# A nanobody against an Actinomycetes DUF4440 protein

A site that mixes aromatic rings, charged groups and exposed backbone poses a problem of balance. A binder gains by shielding nonpolar surface from water, but pays for each polar group it buries without a partner. The target here, a DUF4440 domain-containing protein from Actinomycetes, presents such a site to a nanobody.

Target sequence: MDDPAEFLRRYERATNSHDIARLAPLIAADASYWFTDGSHHGRDDVLAAIARTFRTITDETYSLSEVAWLYRDADHVACRYRFRWSGTVDGRSASGAGRGTAVLIRSADGWQVQHEHLSH

Starting nanobody: EVQLVESGGGLVQAGGSLRLSCAASGFTFSDSDFYWYRQAPGKQRVVVASITTGGSTNYSNSVKGRFTISRDNAKNTVYLQMNSLKPEDTAVYYCARYFKVGRYFALHWGQGTQVTVSS

The two are predicted to dock like this:
């Protein structure tokens, strides 16, 4: 049984693979994501935004922590977490941290992100 | 390519003044917000001052009224004027810039400059 905590670990691993093909099945077709660079609607636009981040930050390492479950039942989750990342930008070490809020939905193939909002 | 180089640190008596400089290169200076952080021995690195692209400033309570952050976009330099220095201001001071990187905000840091305030 795929539980939401295991899903978040898969999401973290897929992010750290730097491979959009691994992230695609984890994102809902009509997902909305609010990133620092703007709002992205639909899986393709979300993946394009994440791909830009993968190209900009080489050797990115990404982690989630301090997960709080705001709501969850068999088919829906709202959660928040802290994230940290590090890597190389323009040939120089860089890092950041912030907070995330996510809404997950359960489909026939498992959990998917319906919405994510990243902020400071 | 991106560089932030702090200078102007040193040893100073309590009540004295220092001006720190942060020379920046390898990015569009006028598009960045800048911060001065400090790290005292055995403590976490904390923000002391910030300045936006538009010139708005903010200060921690511990330095408000004594420190002034400024920027010179023509020289790609950020300054921290430190007046009325106290022994508790002793720290390594870091210049940092905030920038957008796709889905994130990121910080680039300088190497730091030591400020030591003796009684």
């Amino acid at each position: 049984m795929d539980d939401p905590a295991e899903f978040l670990r898969r999401y973290e691993r897929a992010t750290n693979s730097h491979d959009i093909a691994r992230l695609a099945p984890l994102i809902a077709a009509d997902a909305s994501y609010w990133f620092t660079d703007g709002s992205h609607h639909g899986r393709d636009d979300v993946l394009a935004a994440i791909a830009r981040t993968f190209r900009t930050i080489t050797d990115e390492t990404y982690s989630l922590s301090e997960v709080a479950w705001l709501y969850r039942d068999a088919d829906h989750v709202a959660c928040r977490y802290r994230f940290r990342w590090s890597g190389t930008v323009d040939g120089r070490s860089a890092s950041g941290a912030g907070r995330g809020t996510a809404v997950l939905i359960r489909s026939a193939d498992g959990w998917q992100v319906q919405h994510e909002h990243l902020s400071h | 390519e991106v560089q932030l180089v702090e200078s102007g640190g040193g040893l100073v008596q309590a009540g004295g003044s220092l001006r720190l400089s942060c020379a920046a290169s390898g990015f569009t200076f006028s598009d960045s917000d800048f911060y001065w952080y400090r790290q005292a021995p055995g403590k976490q690195r904390v923000v002391v001052a910030s300045i936006t692209t538009g010139g708005s400033t903010n200060y921690s309570n511990s330095v408000k009224g004594r420190f002034t952050i400024s920027r010179d976009n023509a020289k790609n330099t950020v300054y921290l004027q430190m007046n009325s220095l106290k022994p508790e201001d002793t720290a390594v001071y870091y210049c940092a810039r905030y920038f957008k990187v796709g889905r994130y905000f990121a910080l680039h840091w300088g190497q730091g400059t030591q400020v030591t305030v003796s009684s």

All structures and outcomes below are computed predictions, and none is an experimental measurement. Residues are numbered sequentially along each chain, without an antibody numbering scheme. Every replacement is in the nanobody, and each mutant is compared with the template, the best design up to that point.

## The CDR3 backbone beside target Asp37

Replacing Gly102 with Thr is predicted to stabilize the complex. Glycine makes a main-chain hydrogen bond with target Asp37. Threonine keeps it, adds another with target Thr36, and rests against Asp37 and Ala49, while binder His108 gains contact with target Val89 and Arg92. The branched side chain probably both fills space and steadies the loop. This mutant becomes the template.

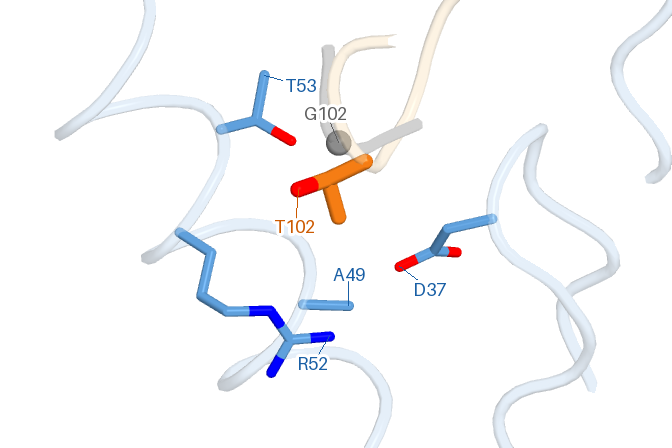
Gly102 to Thr, with the old residue in gray, the new in orange, and target Asp37, Ala49, Arg52 and Thr53 in blue. Here and below, any dashes link polar atoms that lie close in one sampled model; the text goes by what most predictions agree on, which may be fewer bonds.

## The pocket around target Phe83 and Trp85

The mutant combining Tyr98 to Ala with Tyr104 to Asp underperforms severely in silico. Binder Tyr104 lies among target Thr53, Ile57, Tyr62, Phe83, Trp85 and Leu118, and hydrogen-bonds to Glu60. Aspartate manages only a contact with Phe83 and a hydrogen bond to Trp85. Alanine also gives up the packing and hydrogen bond of Tyr98 with target His120, so either replacement could contribute.

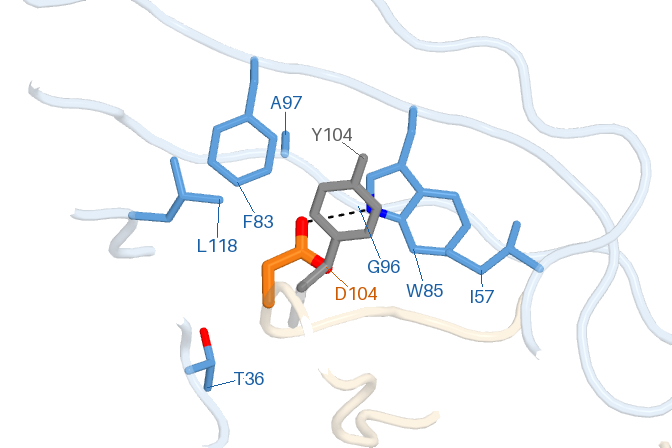
Tyr104 to Asp, with target Ile57, Phe83, Trp85 and Leu118.

Together, Tyr104 to Met and Phe105 to Tyr are predicted to destabilize the complex greatly. In the template, Tyr104 occupies the pocket and Phe105 lies against target Thr36 and His120. The mutant cannot be placed reliably, so its contacts offer no explanation.

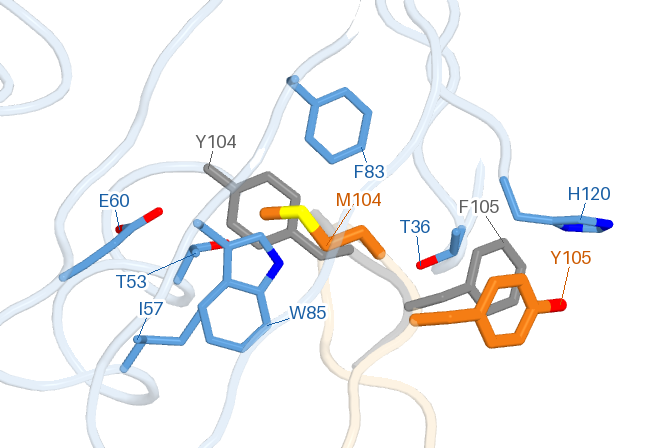
Tyr104 to Met and Phe105 to Tyr, with target Thr36, Glu60, Trp85 and His120.

Tyr104 to Glu, made alone, underperforms by a wide margin in silico. No dependable binding geometry emerges. A carboxylate would plausibly fare badly among nonpolar walls and beside target Glu60.

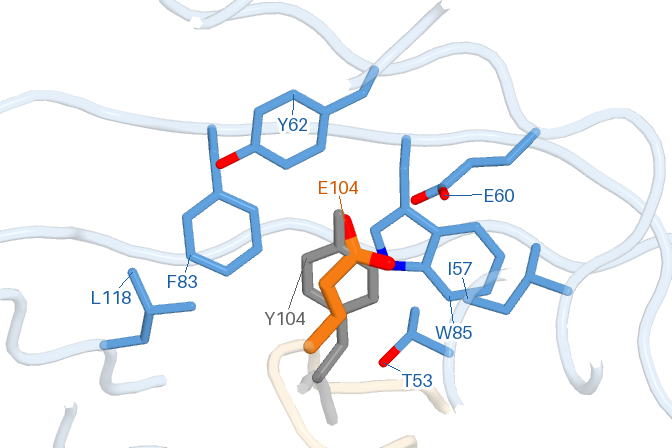
Tyr104 to Glu among target Glu60, Tyr62, Phe83 and Trp85.

Pairing Tyr104 to Trp with Phe105 to Asn leaves predicted stability about level. Tryptophan keeps most of the pocket contacts and still hydrogen-bonds to target Glu60, suggesting that another ring bearing a donor can serve. Asparagine trades packing against target His120 for a hydrogen bond, and its backbone bonds to target Thr36 and Trp85. The two effects may offset each other, and the template is unchanged.

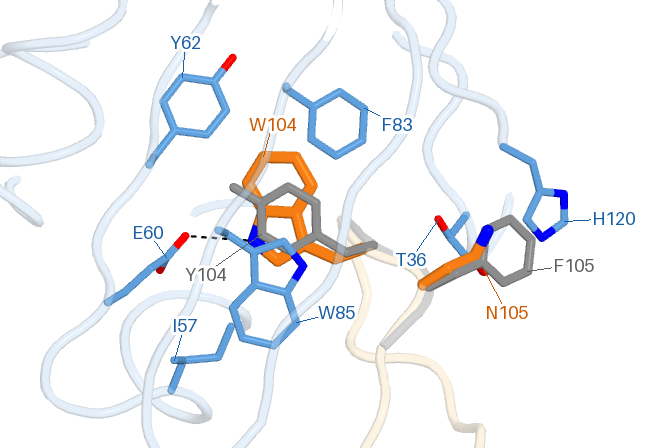
Tyr104 to Trp and Phe105 to Asn, with target Thr36, Glu60, Trp85 and His120.

With Tyr104 to Lys, the prediction is a large destabilization. Lysine could in principle pair with target Glu60, but it lacks the broad face that tyrosine offers the pocket. This remains an inference, since the mutant's position on the target is uncertain.

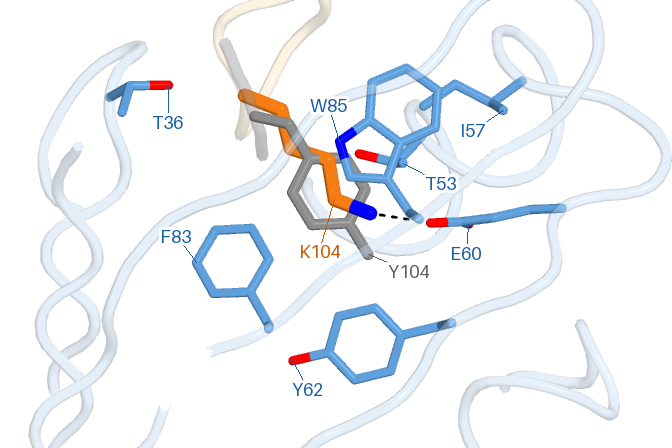
Tyr104 to Lys among target Ile57, Glu60, Tyr62 and Trp85.

## The rim at target Thr36 and the adjoining pocket

The mutant carrying Ser56 to Ile and Thr102 to Gly underperforms in silico. Binder position 56, in CDR2, makes no lasting contact with either side chain. Glycine loses the main-chain bond with target Thr36 and the packing against Asp37 and Ala49, making it the likelier cause, though this pair does not isolate it.

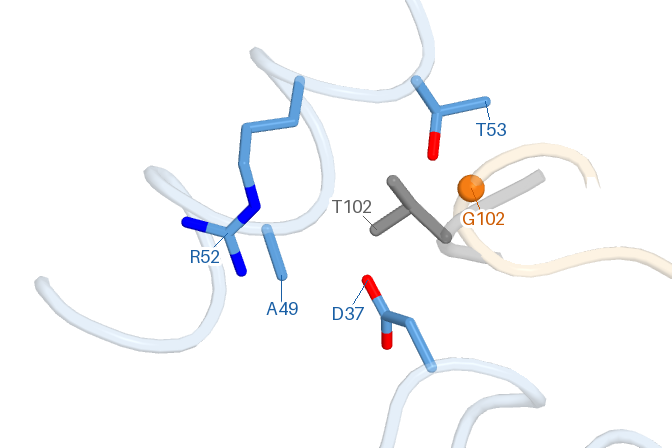
Thr102 to Gly near target Asp37, Ala49, Arg52 and Thr53.

Lys100 to Glu outperforms the template in silico and is carried forward. Lysine only grazes target Thr36, whereas glutamate settles against it. The binder's N-terminus also engages, with Glu1 touching target Gly91 and the Val2 backbone bonding to target Asp90 and Arg92. Glu100 forms no salt bridge, so the contacts do not explain what the charge reversal itself contributes.

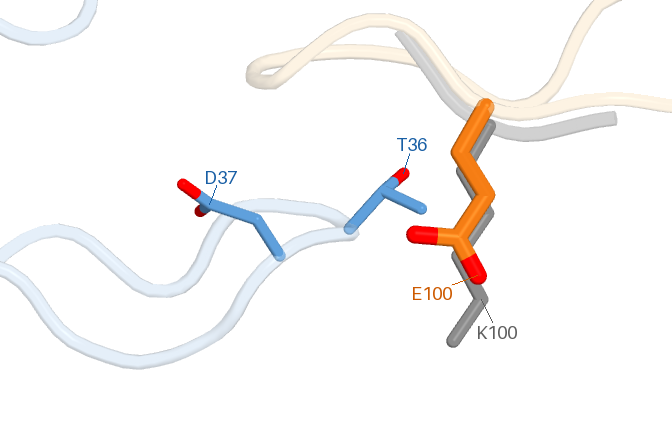
Lys100 to Glu beside target Thr36 and Asp37.

On this new template, Thr102 to Gly alone is predicted to destabilize the complex strongly. Of the threonine's contacts, only the main-chain bond with target Asp37 survives, and binder Phe105 loses its backbone bond to target Thr36. This supports the idea that threonine helps organize the surrounding loop.

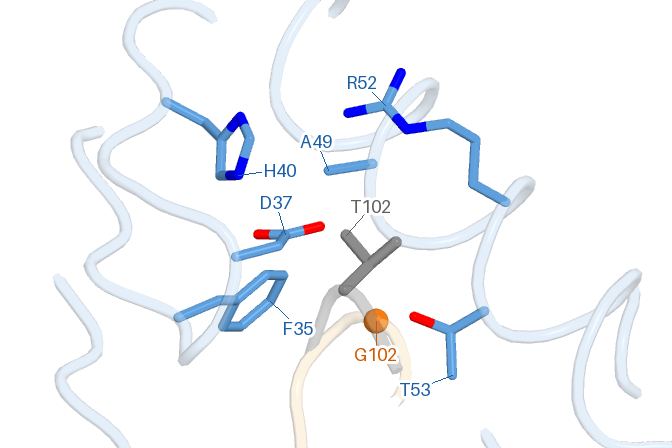
Thr102 to Gly, with target Phe35, Asp37, Ala49 and Thr53.

Combining Arg103 to Asn with Tyr104 to Lys gives a mutant that greatly underperforms in silico. Asparagine still touches target Phe35 and Thr53, but loses arginine's contact with Leu118 and its backbone bonds to Thr36. Lysine forms a salt bridge with target Glu60 and touches Phe83 and Trp85, leaving the other pocket walls behind. The ion pair apparently cannot repay the combined losses.

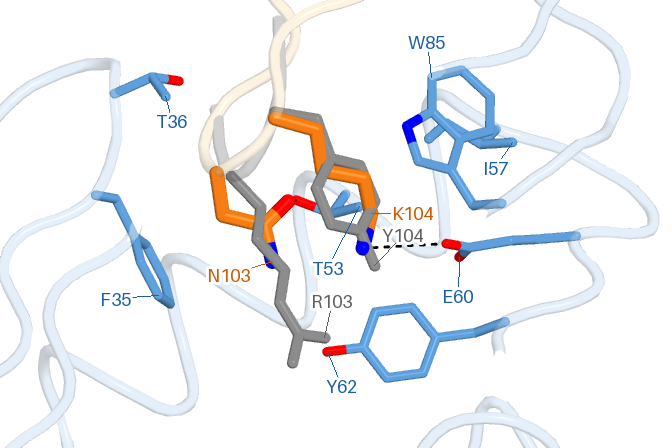
Arg103 to Asn and Tyr104 to Lys, with target Phe35, Thr53, Glu60 and Trp85.

## The strand edge, rim and pocket

His108 to Trp brings a large predicted destabilization. Histidine hydrogen-bonds to the backbone of target Val89 and nestles among Val89, Arg92 and Ala94. Tryptophan loses the bond and the Ala94 contact, and the binder's N-terminus loses contacts too. A compact polar ring seems to suit this niche.

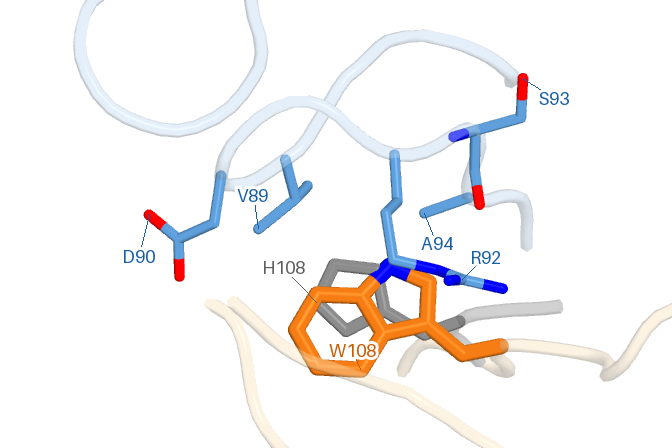
His108 to Trp near target Val89, Arg92 and Ala94.

The Leu107 to Asn mutant underperforms in silico. Both residues make the same main-chain bond with target Ser95, so local contacts do not explain the difference. Binder Trp109 does lose its backbone pairing with target Ser93 and its contact with Ala94, which hints at poorer alignment along the strand.

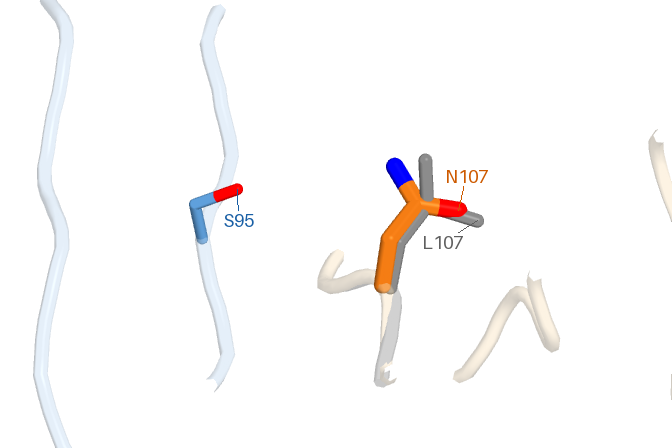
Leu107 to Asn opposite target Ser95.

Changing Phe105 to Leu is predicted to destabilize the complex substantially. Leucine still touches target Thr36 and His120, but the backbone bond to Thr36 disappears, as do the bonds from binder Val2 to target Asp90 and Arg92. Binder Thr102 picks up contacts with target Thr53 and Thr56, suggesting a shifted loop. Loss of the ring may not be the whole reason, since asparagine is tolerated here alongside Trp104.

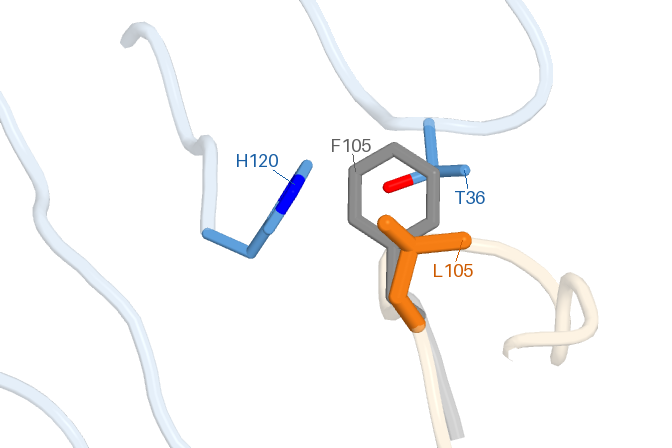
Phe105 to Leu, with target Thr36 and His120.

Tyr104 to Arg underperforms heavily in silico. Arginine forms a salt bridge with target Glu60 and touches Ile57, Tyr62 and Trp85, but misses Thr53, Phe83 and Leu118. Binder Thr102 also loses its main-chain bonds with target Thr36 and Asp37. As with lysine, complementary charge appears a poor substitute for aromatic shape.

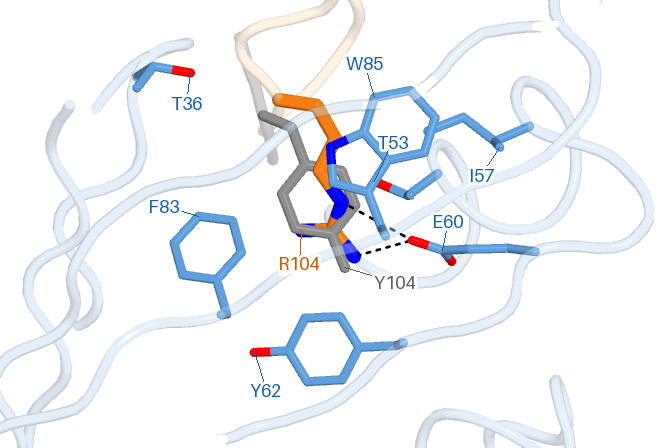
Tyr104 to Arg among target Ile57, Glu60, Tyr62, Phe83 and Trp85.

For His108 to Leu, the prediction is a strongly destabilized complex. Leucine retains only the contact with target Arg92, and its side chain cannot hydrogen-bond to the Val89 backbone. Tryptophan loses that same bond, which points to polar recognition as well as fit.

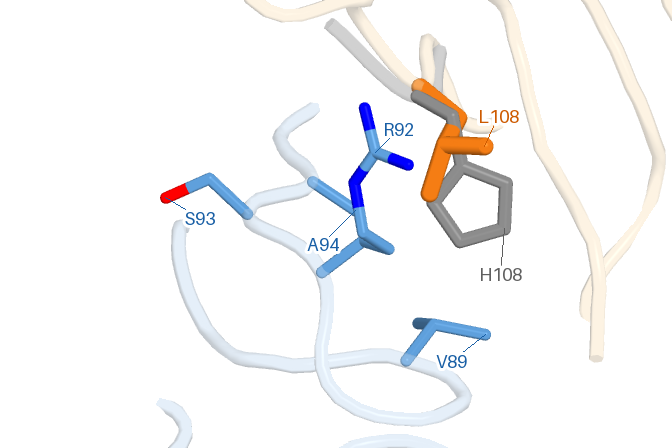
His108 to Leu near target Val89, Arg92, Ser93 and Ala94.

Leu107 to Val is predicted to destabilize the complex. The main-chain bond with target Ser95 persists, yet binder Trp109 again loses its pairing with target Ser93, and binder Phe99 leaves target Ala94. Since both a polar and a nonpolar replacement do this, leucine's shape may support its neighbors indirectly.

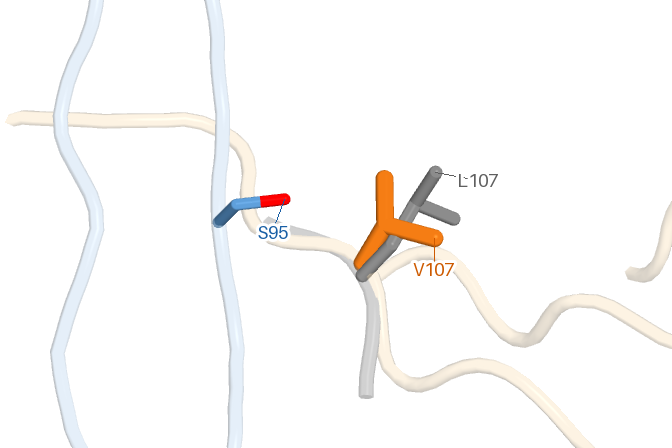
Leu107 to Val opposite target Ser95.

## The CDR3 turn and its flanks

The mutant joining Arg103 to Pro with Ala106 to Gly outperforms by a wide margin in silico and becomes the template. Proline keeps arginine's packing against target Phe35, Thr53 and Leu118 without its backbone hydrogen bonds. Glycine only brushes target Trp85, on which alanine rests. Nearby, binder Glu100 gains a hydrogen bond to target Thr36, and binder Val101 reaches target Trp85. Binder Thr102 meets target Phe35 while giving up Ala49 and its main-chain bonds with Thr36 and Asp37. Proline may fix a favorable turn that glycine accommodates, but neither can be credited alone.

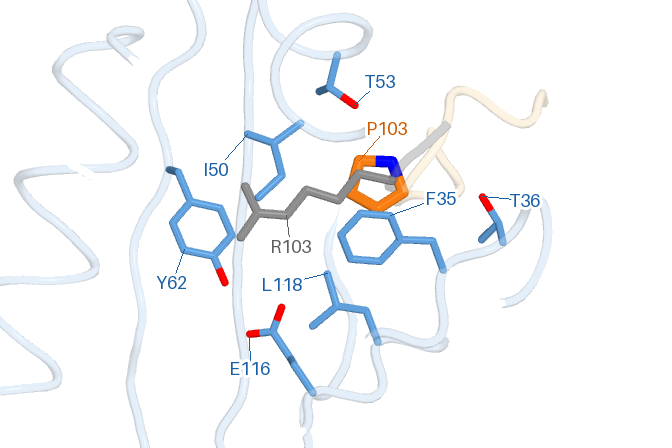
Arg103 to Pro, with target Phe35, Thr36, Thr53 and Leu118.

Phe99 to Trp together with Phe105 to Trp underperforms this template in silico. Position 99 still lies against target Val89 and Ala94. Trp105 touches and hydrogen-bonds to target His120, but loses the Thr36 contact and the backbone bond to Trp85, while binder Val2 loses contacts with target Asp90 and Arg92. Either larger ring might disturb how the binder sits.

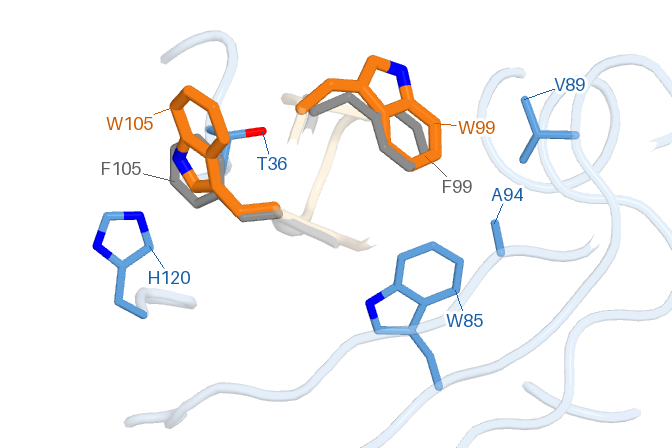
Phe99 to Trp and Phe105 to Trp, with target Thr36, Trp85, Val89, Ala94 and His120.

## The interface as a whole

The best design carries Glu100, Thr102, Pro103 and Gly106. It far outperforms the start in silico, and its interface is modelled with confidence.

Final nanobody: EVQLVESGGGLVQAGGSLRLSCAASGFTFSDSDFYWYRQAPGKQRVVVASITTGGSTNYSNSVKGRFTISRDNAKNTVYLQMNSLKPEDTAVYYCARYFEVTPYFGLHWGQGTQVTVSS

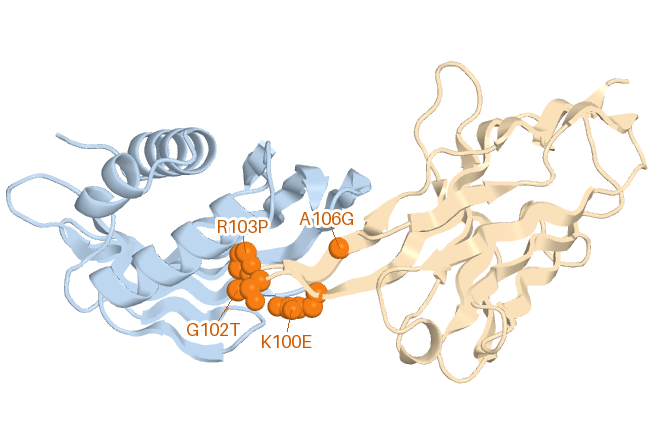
The final complex, with the target in pale blue, the binder in pale orange and side chains that differ from the start as orange spheres.

The predictions favor a CDR3 anchored by an aromatic residue at 104 that fills the pocket and donates a hydrogen bond to target Glu60. Tyrosine serves, as does tryptophan when paired with Asn105. Around this anchor they favor Glu100 against target Thr36, threonine over glycine at 102, Pro103 and Gly106 as a pair, and Phe105 against target Thr36 and His120.

Along the strand edge, the modelled interface relies on binder Leu107 and Trp109 pairing with the backbone of target Ser95 and Ser93, and on binder His108 bonding to target Val89. The predictions argue against either charge at 104, leucine at 105, asparagine or valine at 107, tryptophan or leucine at 108, and enlarging the rings at 99 and 105 together.